The target was a peptidase from an unclassified Smoothievirus, possibly one domain of a longer protein. The binder was a 93-residue helical miniprotein. Every structure here was modelled, and every outcome is a prediction drawn from the computed quality of the modelled interface; nothing was measured.

Target: MGNPPRKVFDVNHKRGSGGEILGVRPGGYWFRVKLYESLADMHAEMADYVGRQPDSSVAGSFCWRGGAIPRSWFLGIMFLAREDLPKRTVIHESVHVAVRAVKKTLNRERLVMTDGTVGVRSEELVAYLSSEIAETLIDHLESEELVEW

Starting design: NSKKDIVEFMKFHMEDLQDVYKEAEEKGDKTFTKEEVAEIVNEMIDHLSGNGLTDLAAAFQKILDDYKNGKITTKELIDLLSKAVEAEEKKLQ

Structure prediction before any mutation:
Amino acid sequence: MGNPPRKVFDVNHKRGSGGEILGVRPGGYWFRVKLYESLADMHAEMADYVGRQPDSSVAGSFCWRGGAIPRSWFLGIMFLAREDLPKRTVIHESVHVAVRAVKKTLNRERLVMTDGTVGVRSEELVAYLSSEIAETLIDHLESEELVEW
Amino acid sequence: NSKKDIVEFMKFHMEDLQDVYKEAEEKGDKTFTKEEVAEIVNEMIDHLSGNGLTDLAAAFQKILDDYKNGKITTKELIDLLSKAVEAEEKKLQ
């Protein structure tokens, strides 16, 4: 039986703070962060949420359930653990959040990142959104004294 | 996020839901099902509950239950949810 998360908070991506390039309406997207003390507790809830045991080496993960709700603004749950939370983990998971948001915005299952005409736009959307998400998360984690970087 | 920020967030989501509903009706889009609508509202309830807006979450849940039981249409659902958000917004002024 795993311990509950140390902190649960939601991140709301508002239009106009850096997301204007996506053309997303002012409500935007949101996702939930669950921050655990230990990796073991994190992995236990991840397993329950996605229906399979994560690899023991997983330090953080952004997850969503199957059976997509195409018109939902909820992106999923970012699972983190203070036991092993370098800044690069937060940045890495922020890219996954951004990719999911861009896929939903463009109504595409797959992004073409390197196609000269199509992939360039998708790449820039991911770059802008992931940067904004990562900055928001890093600022929040620091301001709440949940990390020491 | 303050309660006021979350209510403003919900206000914009209700506008988006209204637009999606209107477009789906105009185009005869059968993929916008009652099941998808209900899950979107469930996610809104979860968001409200997680941010301390328990009265609004409860109001949303009651409206959703009526919808699932066939007592109200999708249009009525959206109208009632929008009214609930507006009422909460006024309480927080």

The starting design sat on the target through its first two helices and the loop between them. On helix 1, Phe9 and Phe12 covered the target's Gly27 and its neighbors, while His13 and Asp16 met the target's Trp73. The loop and the start of helix 2 gathered around the target's Arg71, with Asp29 and Glu36 both forming salt bridges to it. Further along helix 2, Ile40 lay against Ile69, Arg71 and Trp73, and His47 and Asn51 reached the strand residues Asp10, Asn12 and Trp30. This design was the first incumbent.

## Mutant 1: Glu15→Gln/Asp16→Phe

Both mutations were on helix 1. Glu15 had no steady contact with the target. Asp16 touched the target's Arg25 and Trp73 and hydrogen-bonded to Trp73.

The likely effect of Glu15→Gln/Asp16→Phe was that binding got much weaker, so the starting design remained the incumbent. The modelled complex was too uncertain for new contacts to be read. Phenylalanine removed a negative charge near an arginine, which may have contributed, but the pair was never separated.

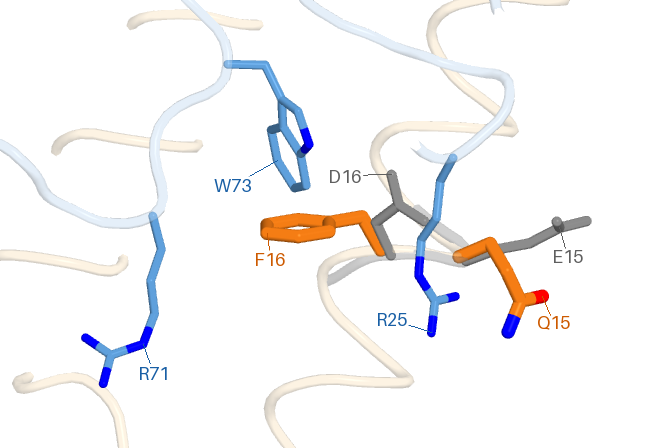
The incumbent's side chains are gray, those of Asp16→Phe and Glu15→Gln orange, and the target's Arg25, Arg71 and Trp73 blue, with the mutant laid onto the earlier design's pose. Here and below, any dashes link polar atoms that lie close in one sampled model; the text counts only contacts that most of the models share.

## Mutant 2: Ile40→Val

Ile40, on helix 2, rested against the target's Ile69, Arg71 and Trp73.

Swapped into the incumbent, the Ile40→Val change was predicted to impair binding to the target by a large margin, and it was not kept. Val40 had only a marginal contact with Ser72. Asn1 gained a contact with Asn12, but Asp29, Thr31 and Phe32 all lost theirs with Arg71. Valine is smaller than isoleucine, and probably filled this spot less well.

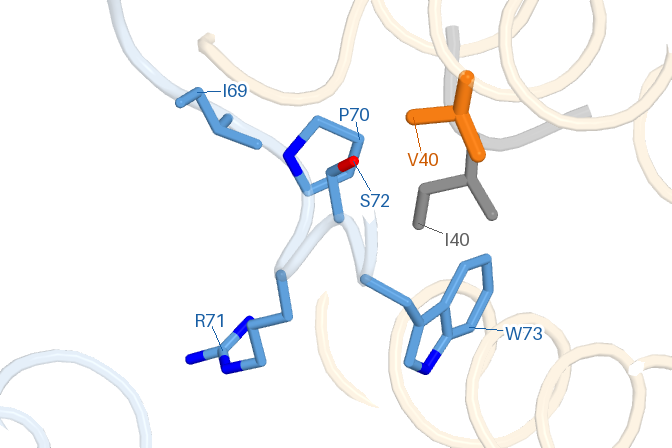
Close-up of Ile40→Val with the target's Ile69, Pro70, Arg71, Ser72 and Trp73.

## Mutant 3: Glu36→Lys

Glu36, near the start of helix 2, formed a salt bridge with the target's Arg71, hydrogen-bonded to that residue's backbone, and also touched Ile69.

Our calculations indicated that Glu36→Lys strongly disfavored complex formation with the target. The incumbent stood. No placement of the mutant was reliable enough to give contacts. The likely reason is charge: lysine would bring a positive group to an arginine that had been paired with a negative one.

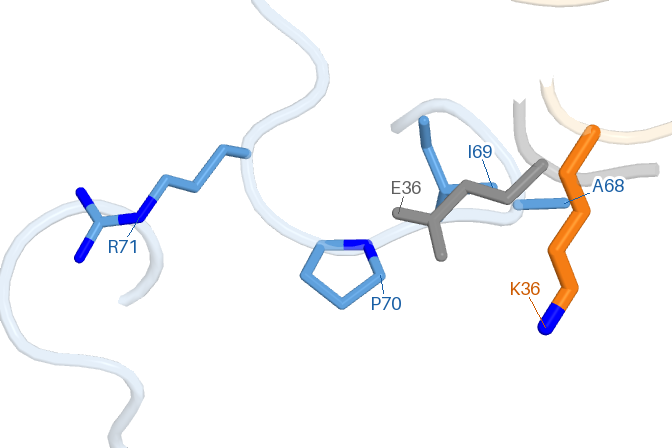
Close-up of Glu36→Lys with the target's Ala68, Ile69, Pro70 and Arg71.

## Mutant 4: Phe12→Gln/Glu15→Asn

Phe12, on helix 1, lay against the target's Pro26 and Gly27. Glu15, nearby on the same helix, again had no steady contact to lose.

The likely effect of Phe12→Gln/Glu15→Asn was that binding got weaker, and the starting design stayed in place. Gln12 touched Arg15 instead of Pro26 and Gly27, and Asn15 still met nothing steadily. Ile40 gained Ser72, but Val20 lost Arg71, and Glu36 lost Ile69 and its hydrogen bond to the Arg71 backbone. Replacing a large nonpolar ring with a polar chain may explain the result, though the mutations were tested only together.

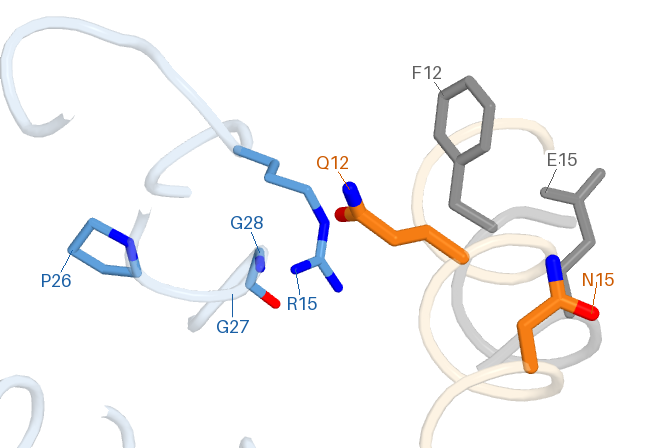
Close-up of Phe12→Gln and Glu15→Asn with the target's Arg15, Pro26, Gly27 and Gly28.

## Mutant 5: Asp29→Trp

Asp29, in the loop between the helices, formed a salt bridge with the target's Arg71.

Swapped into the incumbent, the Asp29→Trp change was predicted to impair binding to the target severely, so it was dropped. The mutant's pose could not be trusted, leaving no new contacts to report. Tryptophan is bulky and has no charge to offer Arg71, which probably counted against it.

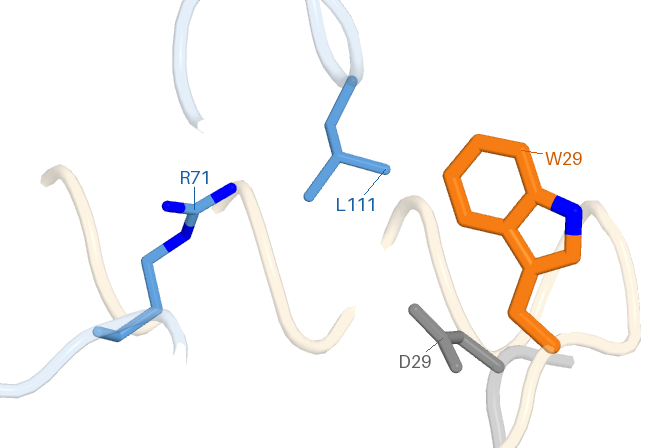
Close-up of Asp29→Trp with the target's Arg71 and Leu111.

## Mutant 6: Phe32→Tyr

Phe32, at the end of the same loop, sat against the target's Arg71. The mutation kept the ring and added a hydroxyl.

Our calculations indicated that Phe32→Tyr disfavored complex formation with the target, and the incumbent was unchanged. Tyr32 moved to Ile69 and hydrogen-bonded to the backbone of Pro70. His13 gained a hydrogen bond to Trp73 and Asp16 a salt bridge with Arg71. In exchange, Phe12 lost Gly27, and Asp29 and Thr31 lost their polar contacts with Arg71. The added polar group seems to have cost more than it brought.

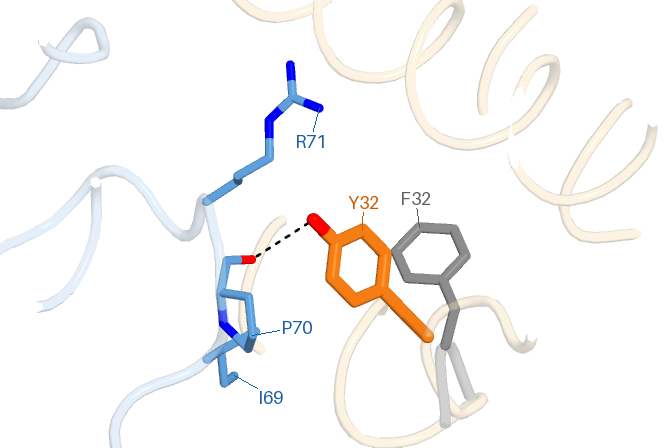
Close-up of Phe32→Tyr with the target's Ile69, Pro70 and Arg71.

## Mutant 7: Leu17→Phe/Met44→Glu

Leu17, on helix 1, had only a glancing contact with the target's Trp73. Met44, on helix 2, lay against the same tryptophan.

The likely effect of Leu17→Phe/Met44→Glu was that binding got stronger, and this mutant became the incumbent. Phe17 now sat firmly against Trp73. Glu44 kept its contact with Trp73 and added a hydrogen bond to Trp30. Phe9 exchanged Trp30 for Lys14, and Ile40 gained Ser72. A larger aromatic side chain beside Trp73 and a polar partner for Trp30 both look helpful, but their shares cannot be divided.

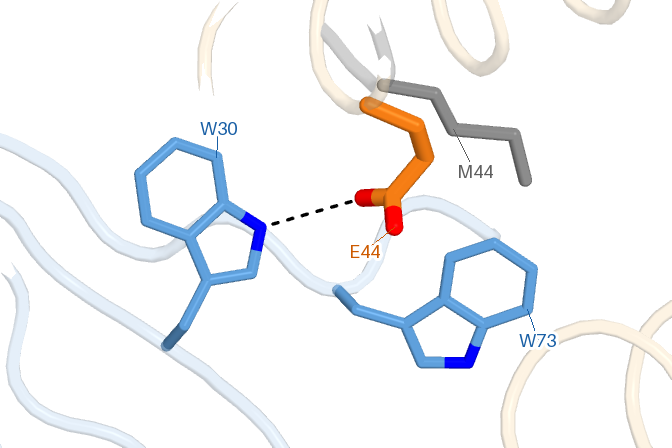
Close-up of Met44→Glu with the target's Trp30 and Trp73.

## Mutant 8: His13→Leu

In the new incumbent, His13 on helix 1 hydrogen-bonded to the backbone of the target's Gly27 and Gly28 and touched Gly27 and Trp73.

Swapped into the incumbent, the His13→Leu change was predicted to boost binding to the target, and it was carried forward. Leu13 rested on Gly28 and Trp73. Phe9 gained Tyr29 and Trp30, and Phe12 gained Lys14. The histidine's hydrogen bonds were lost, yet a nonpolar side chain seems to have suited this spot beside Trp73 better.

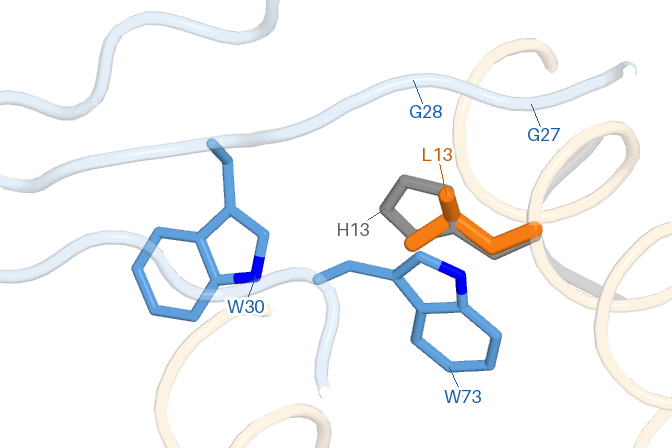
Close-up of His13→Leu with the target's Gly27, Gly28, Trp30 and Trp73.

## Mutant 9: Asn1→Tyr/Asn51→His

Asn1, at the start of the chain, hydrogen-bonded to the backbone of the target's Asp10. Asn51, late in helix 2, hydrogen-bonded to Asp10 as well.

Our calculations indicated that Asn1→Tyr/Asn51→His strongly disfavored complex formation with the target, so the Leu13 design remained the incumbent. Tyr1 shifted to Val11 and Asn12, with a hydrogen bond to the Asn12 backbone, and His51 kept the bond to Asp10. Met14 lost Trp73. These changes do not account for so large a predicted loss.

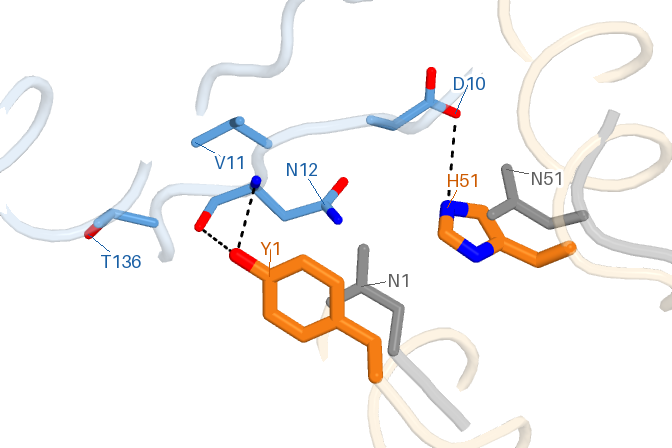
Close-up of Asn1→Tyr and Asn51→His with the target's Asp10, Val11, Asn12 and Thr136.

## Mutant 10: Ile40→Trp/His47→Met

Both mutations were on helix 2. Ile40 now touched the target's Ile69, Arg71, Ser72 and Trp73. His47 touched Asp10 and Trp30 and hydrogen-bonded to Asn12 and Trp30.

The likely effect of Ile40→Trp/His47→Met was that binding got much weaker, and the incumbent held. Trp40 kept only Trp73, and Met47 only Trp30. Met14 lost Trp73, and Glu36 lost both its salt bridge and its backbone hydrogen bond with Arg71. An oversized ring at 40 and the lost hydrogen bonding at 47 are both plausible causes.

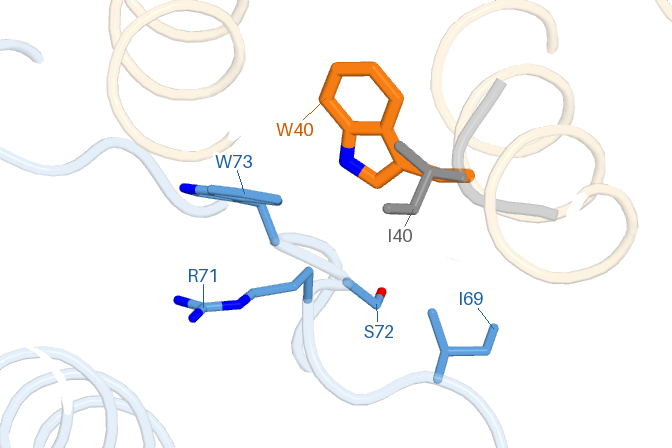
Close-up of Ile40→Trp with the target's Ile69, Arg71, Ser72 and Trp73.

## Mutant 11: Leu13→Ile/His47→Asp

Leu13 lay on the target's Gly28 and Trp73. His47 had the same contacts with Asp10, Asn12 and Trp30 as before.

Swapped into the incumbent, the Leu13→Ile/His47→Asp change was predicted to impair binding to the target heavily, and it was set aside. The model gave no dependable complex. Aspartate would place a negative charge near the target's own Asp10, a likely problem, although any effect of Ile13 remains mixed in.

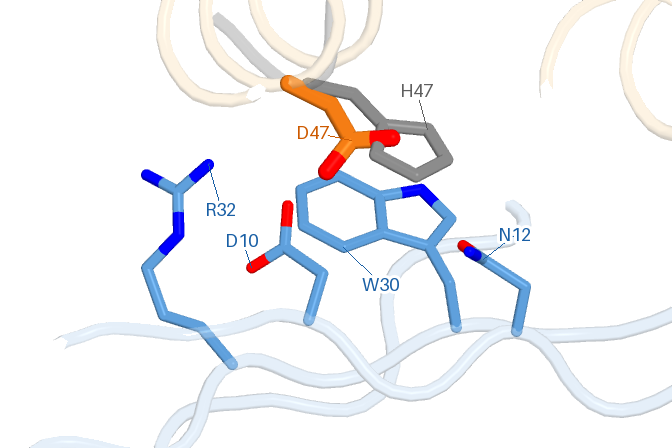
Close-up of His47→Asp, laid onto the earlier design's pose, with the target's Asp10, Asn12, Trp30 and Arg32.

## Mutant 12: Val20→Leu/Gly50→Gln

Val20, on helix 1, sat against the target's Arg71. Gly50, near the end of helix 2, only grazed Arg32.

Our calculations indicated that Val20→Leu/Gly50→Gln favored complex formation with the target, making this mutant the incumbent. Leu20 reached both Arg71 and Arg108. Gln50 touched Val8 and Arg32 and hydrogen-bonded to the Val8 backbone. Both side chains are larger than those they replaced and made more contact, but the gain belongs to the pair.

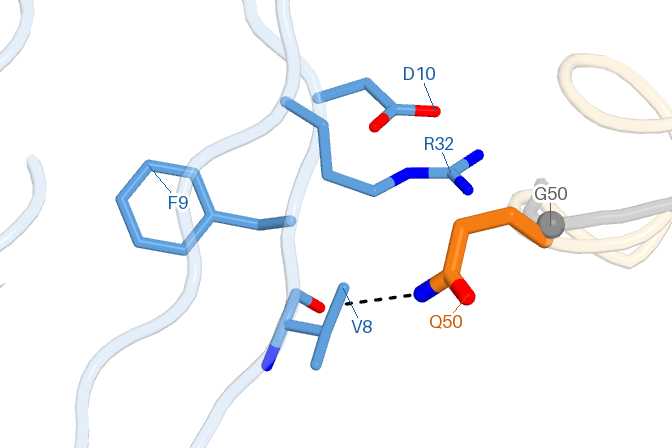
Close-up of Gly50→Gln with the target's Val8, Phe9, Asp10 and Arg32.

## Mutant 13: Phe17→Glu/Leu20→Arg

Phe17 rested on the target's Trp73, and Leu20, on the same helix, on Arg71 and Arg108.

The likely effect of Phe17→Glu/Leu20→Arg was that binding got much weaker, so the incumbent stayed. Glu17 had no steady contact, and Arg20 turned up against Trp73. His47 gained a hydrogen bond to Asp10, but Met14 lost Trp73, Asp16 its salt bridge with Arg108, and Glu44 its hydrogen bond to Trp30. Placing an arginine near the target's arginines was probably unfavorable, as was losing the ring at 17.

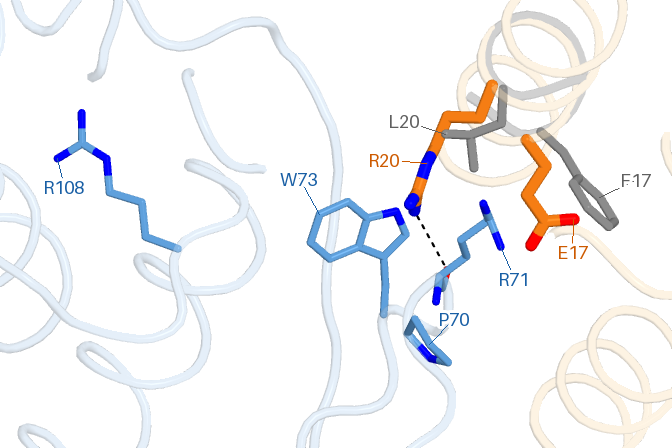
Close-up of Leu20→Arg and Phe17→Glu with the target's Pro70, Arg71, Trp73 and Arg108.

## Mutant 14: His47→Val

His47 touched the target's Asp10 and Trp30 and hydrogen-bonded to Asn12. This time it was changed alone.

Swapped into the incumbent, the His47→Val change was predicted to impair binding to the target greatly, and His47 was retained. No trustworthy pose emerged. Valine's side chain cannot hydrogen-bond, so the link to Asn12 would be lost.

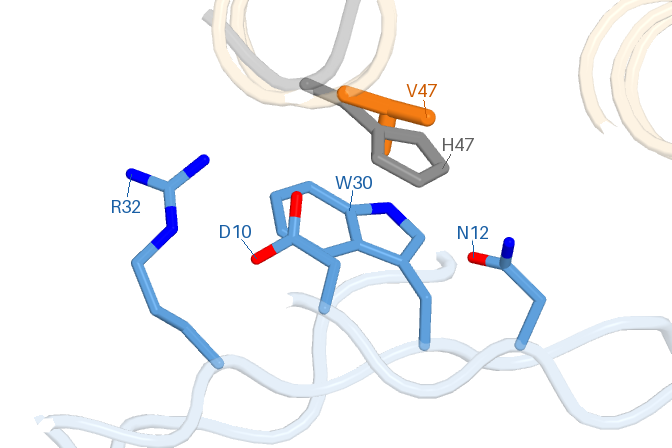
Close-up of His47→Val, laid onto the earlier design's pose, with the target's Asp10, Asn12, Trp30 and Arg32.

## Mutant 15: Leu20→Gln/His47→Ser

Leu20 covered the target's Arg71 and Arg108, and His47 held its place by Asp10, Asn12 and Trp30.

Our calculations indicated that Leu20→Gln/His47→Ser strongly disfavored complex formation with the target. The incumbent was kept. Gln20 had just a weak contact with Trp73. Ser47 hydrogen-bonded to Asp10 and still touched Trp30, but lost Asn12. Serine is polar but much smaller than histidine, so polarity alone may not be enough at 47; the change at 20 could also have contributed.

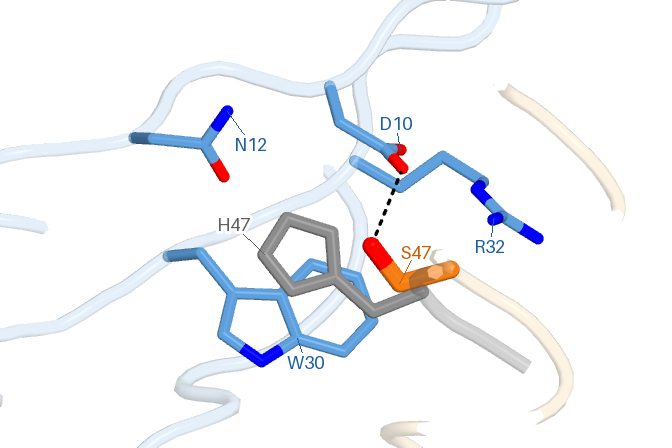
Close-up of His47→Ser with the target's Asp10, Asn12, Trp30 and Arg32.

## Mutant 16: Asp29→Ser/Glu44→Arg

Asp29, in the loop, now formed salt bridges with the target's Arg71 and Arg110. Glu44, on helix 2, touched Trp30 and Trp73 and hydrogen-bonded to Trp30.

The likely effect of Asp29→Ser/Glu44→Arg was that binding got much weaker, and neither mutation was adopted. Ser29 had no steady contact, and Arg44 only brushed Trp30. Leu13 and Glu43 gained Trp30, and His47 gained a hydrogen bond to Asp10. Met14 and Phe17 lost Trp73, and Asp16 lost Arg108. The missing negative charge at 29 is a likely factor, with the share due to 44 unresolved.

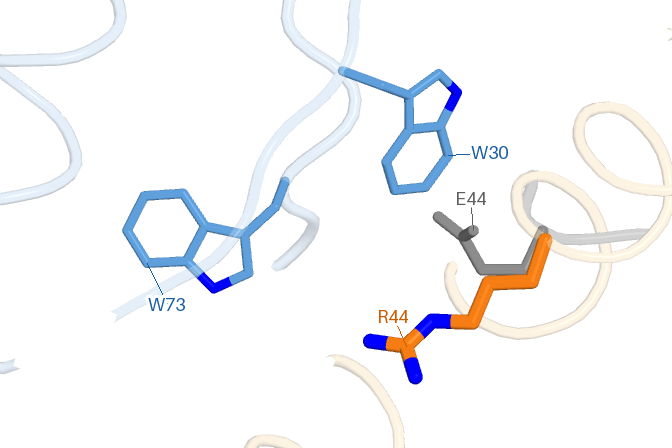
Close-up of Glu44→Arg with the target's Trp30 and Trp73.

## Mutant 17: Thr31→Gln/Glu36→Asp

Thr31, in the loop, hydrogen-bonded to the target's Arg71. Glu36 formed a salt bridge with Arg71, hydrogen-bonded to its backbone, and touched Ile69 and Pro70.

Swapped into the incumbent, the Thr31→Gln/Glu36→Asp change was predicted to impair binding to the target, and it was not carried forward. Gln31 and Asp36 each had only a slight contact with Arg71. Phe9 lost Gly28, Met14 lost Trp73, and Asp16 lost Arg108. Aspartate keeps the charge but is shorter than glutamate, which may have left it short of its partner.

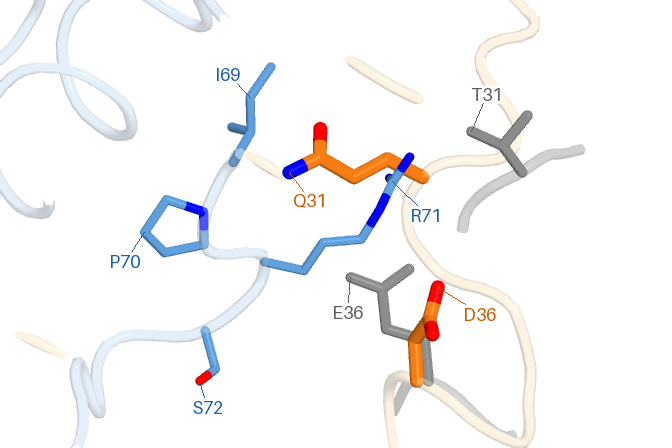
Close-up of Glu36→Asp and Thr31→Gln with the target's Ile69, Pro70, Arg71 and Ser72.

## The overall best

The best design was the incumbent set by Mutant 12. It differed from the start by His13→Leu, Leu17→Phe, Val20→Leu, Met44→Glu and Gly50→Gln, and was predicted to bind much more strongly, through a confidently modelled interface.

Best design: NSKKDIVEFMKFLMEDFQDLYKEAEEKGDKTFTKEEVAEIVNEEIDHLSQNGLTDLAAAFQKILDDYKNGKITTKELIDLLSKAVEAEEKKLQ

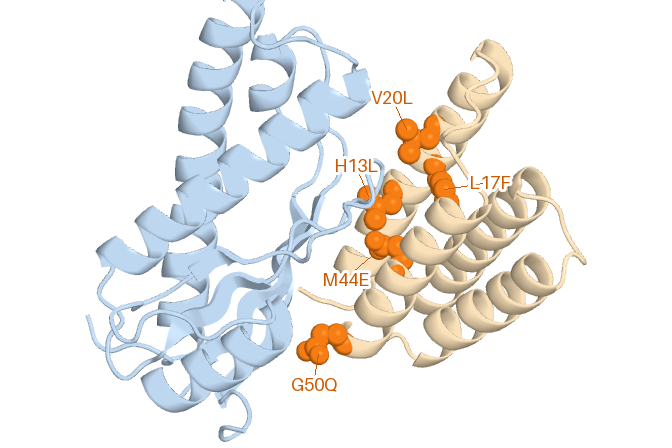
The whole final complex, with the target pale blue, the binder pale orange, and the side chains that differ from the start shown as orange spheres.

## What this target wants from a binder

The predictions favor a binder that surrounds the target's Trp73 with nonpolar side chains and meets its arginines with negative ones. On helix 1, they favored leucine over histidine at 13. Phenylalanine at 17 and leucine at 20 arrived in favorable pairs, and polar or charged replacements there appeared only in unfavorable ones. Phe12 also seems worth keeping, with the same caution.

Around Arg71, the predictions favor aspartate at 29 and glutamate at 36. Lysine at 36 fared very badly alone, and the shorter aspartate did poorly alongside a change at 31. Phe32 was preferred to tyrosine.

On helix 2, position 40 appears to want isoleucine: valine alone was much worse, as was tryptophan in a pair. His47 looks hard to replace. Valine failed by itself, and methionine, aspartate and serine failed in pairs, so a side chain able to both touch Trp30 and hydrogen-bond to Asn12 seems best. Glutamate at 44 and glutamine at 50 are promising, though neither was tested alone.

What to avoid, on these predictions, is positive charge facing the target's arginines, loss of the negative charges that pair with them, and changes of size at position 40.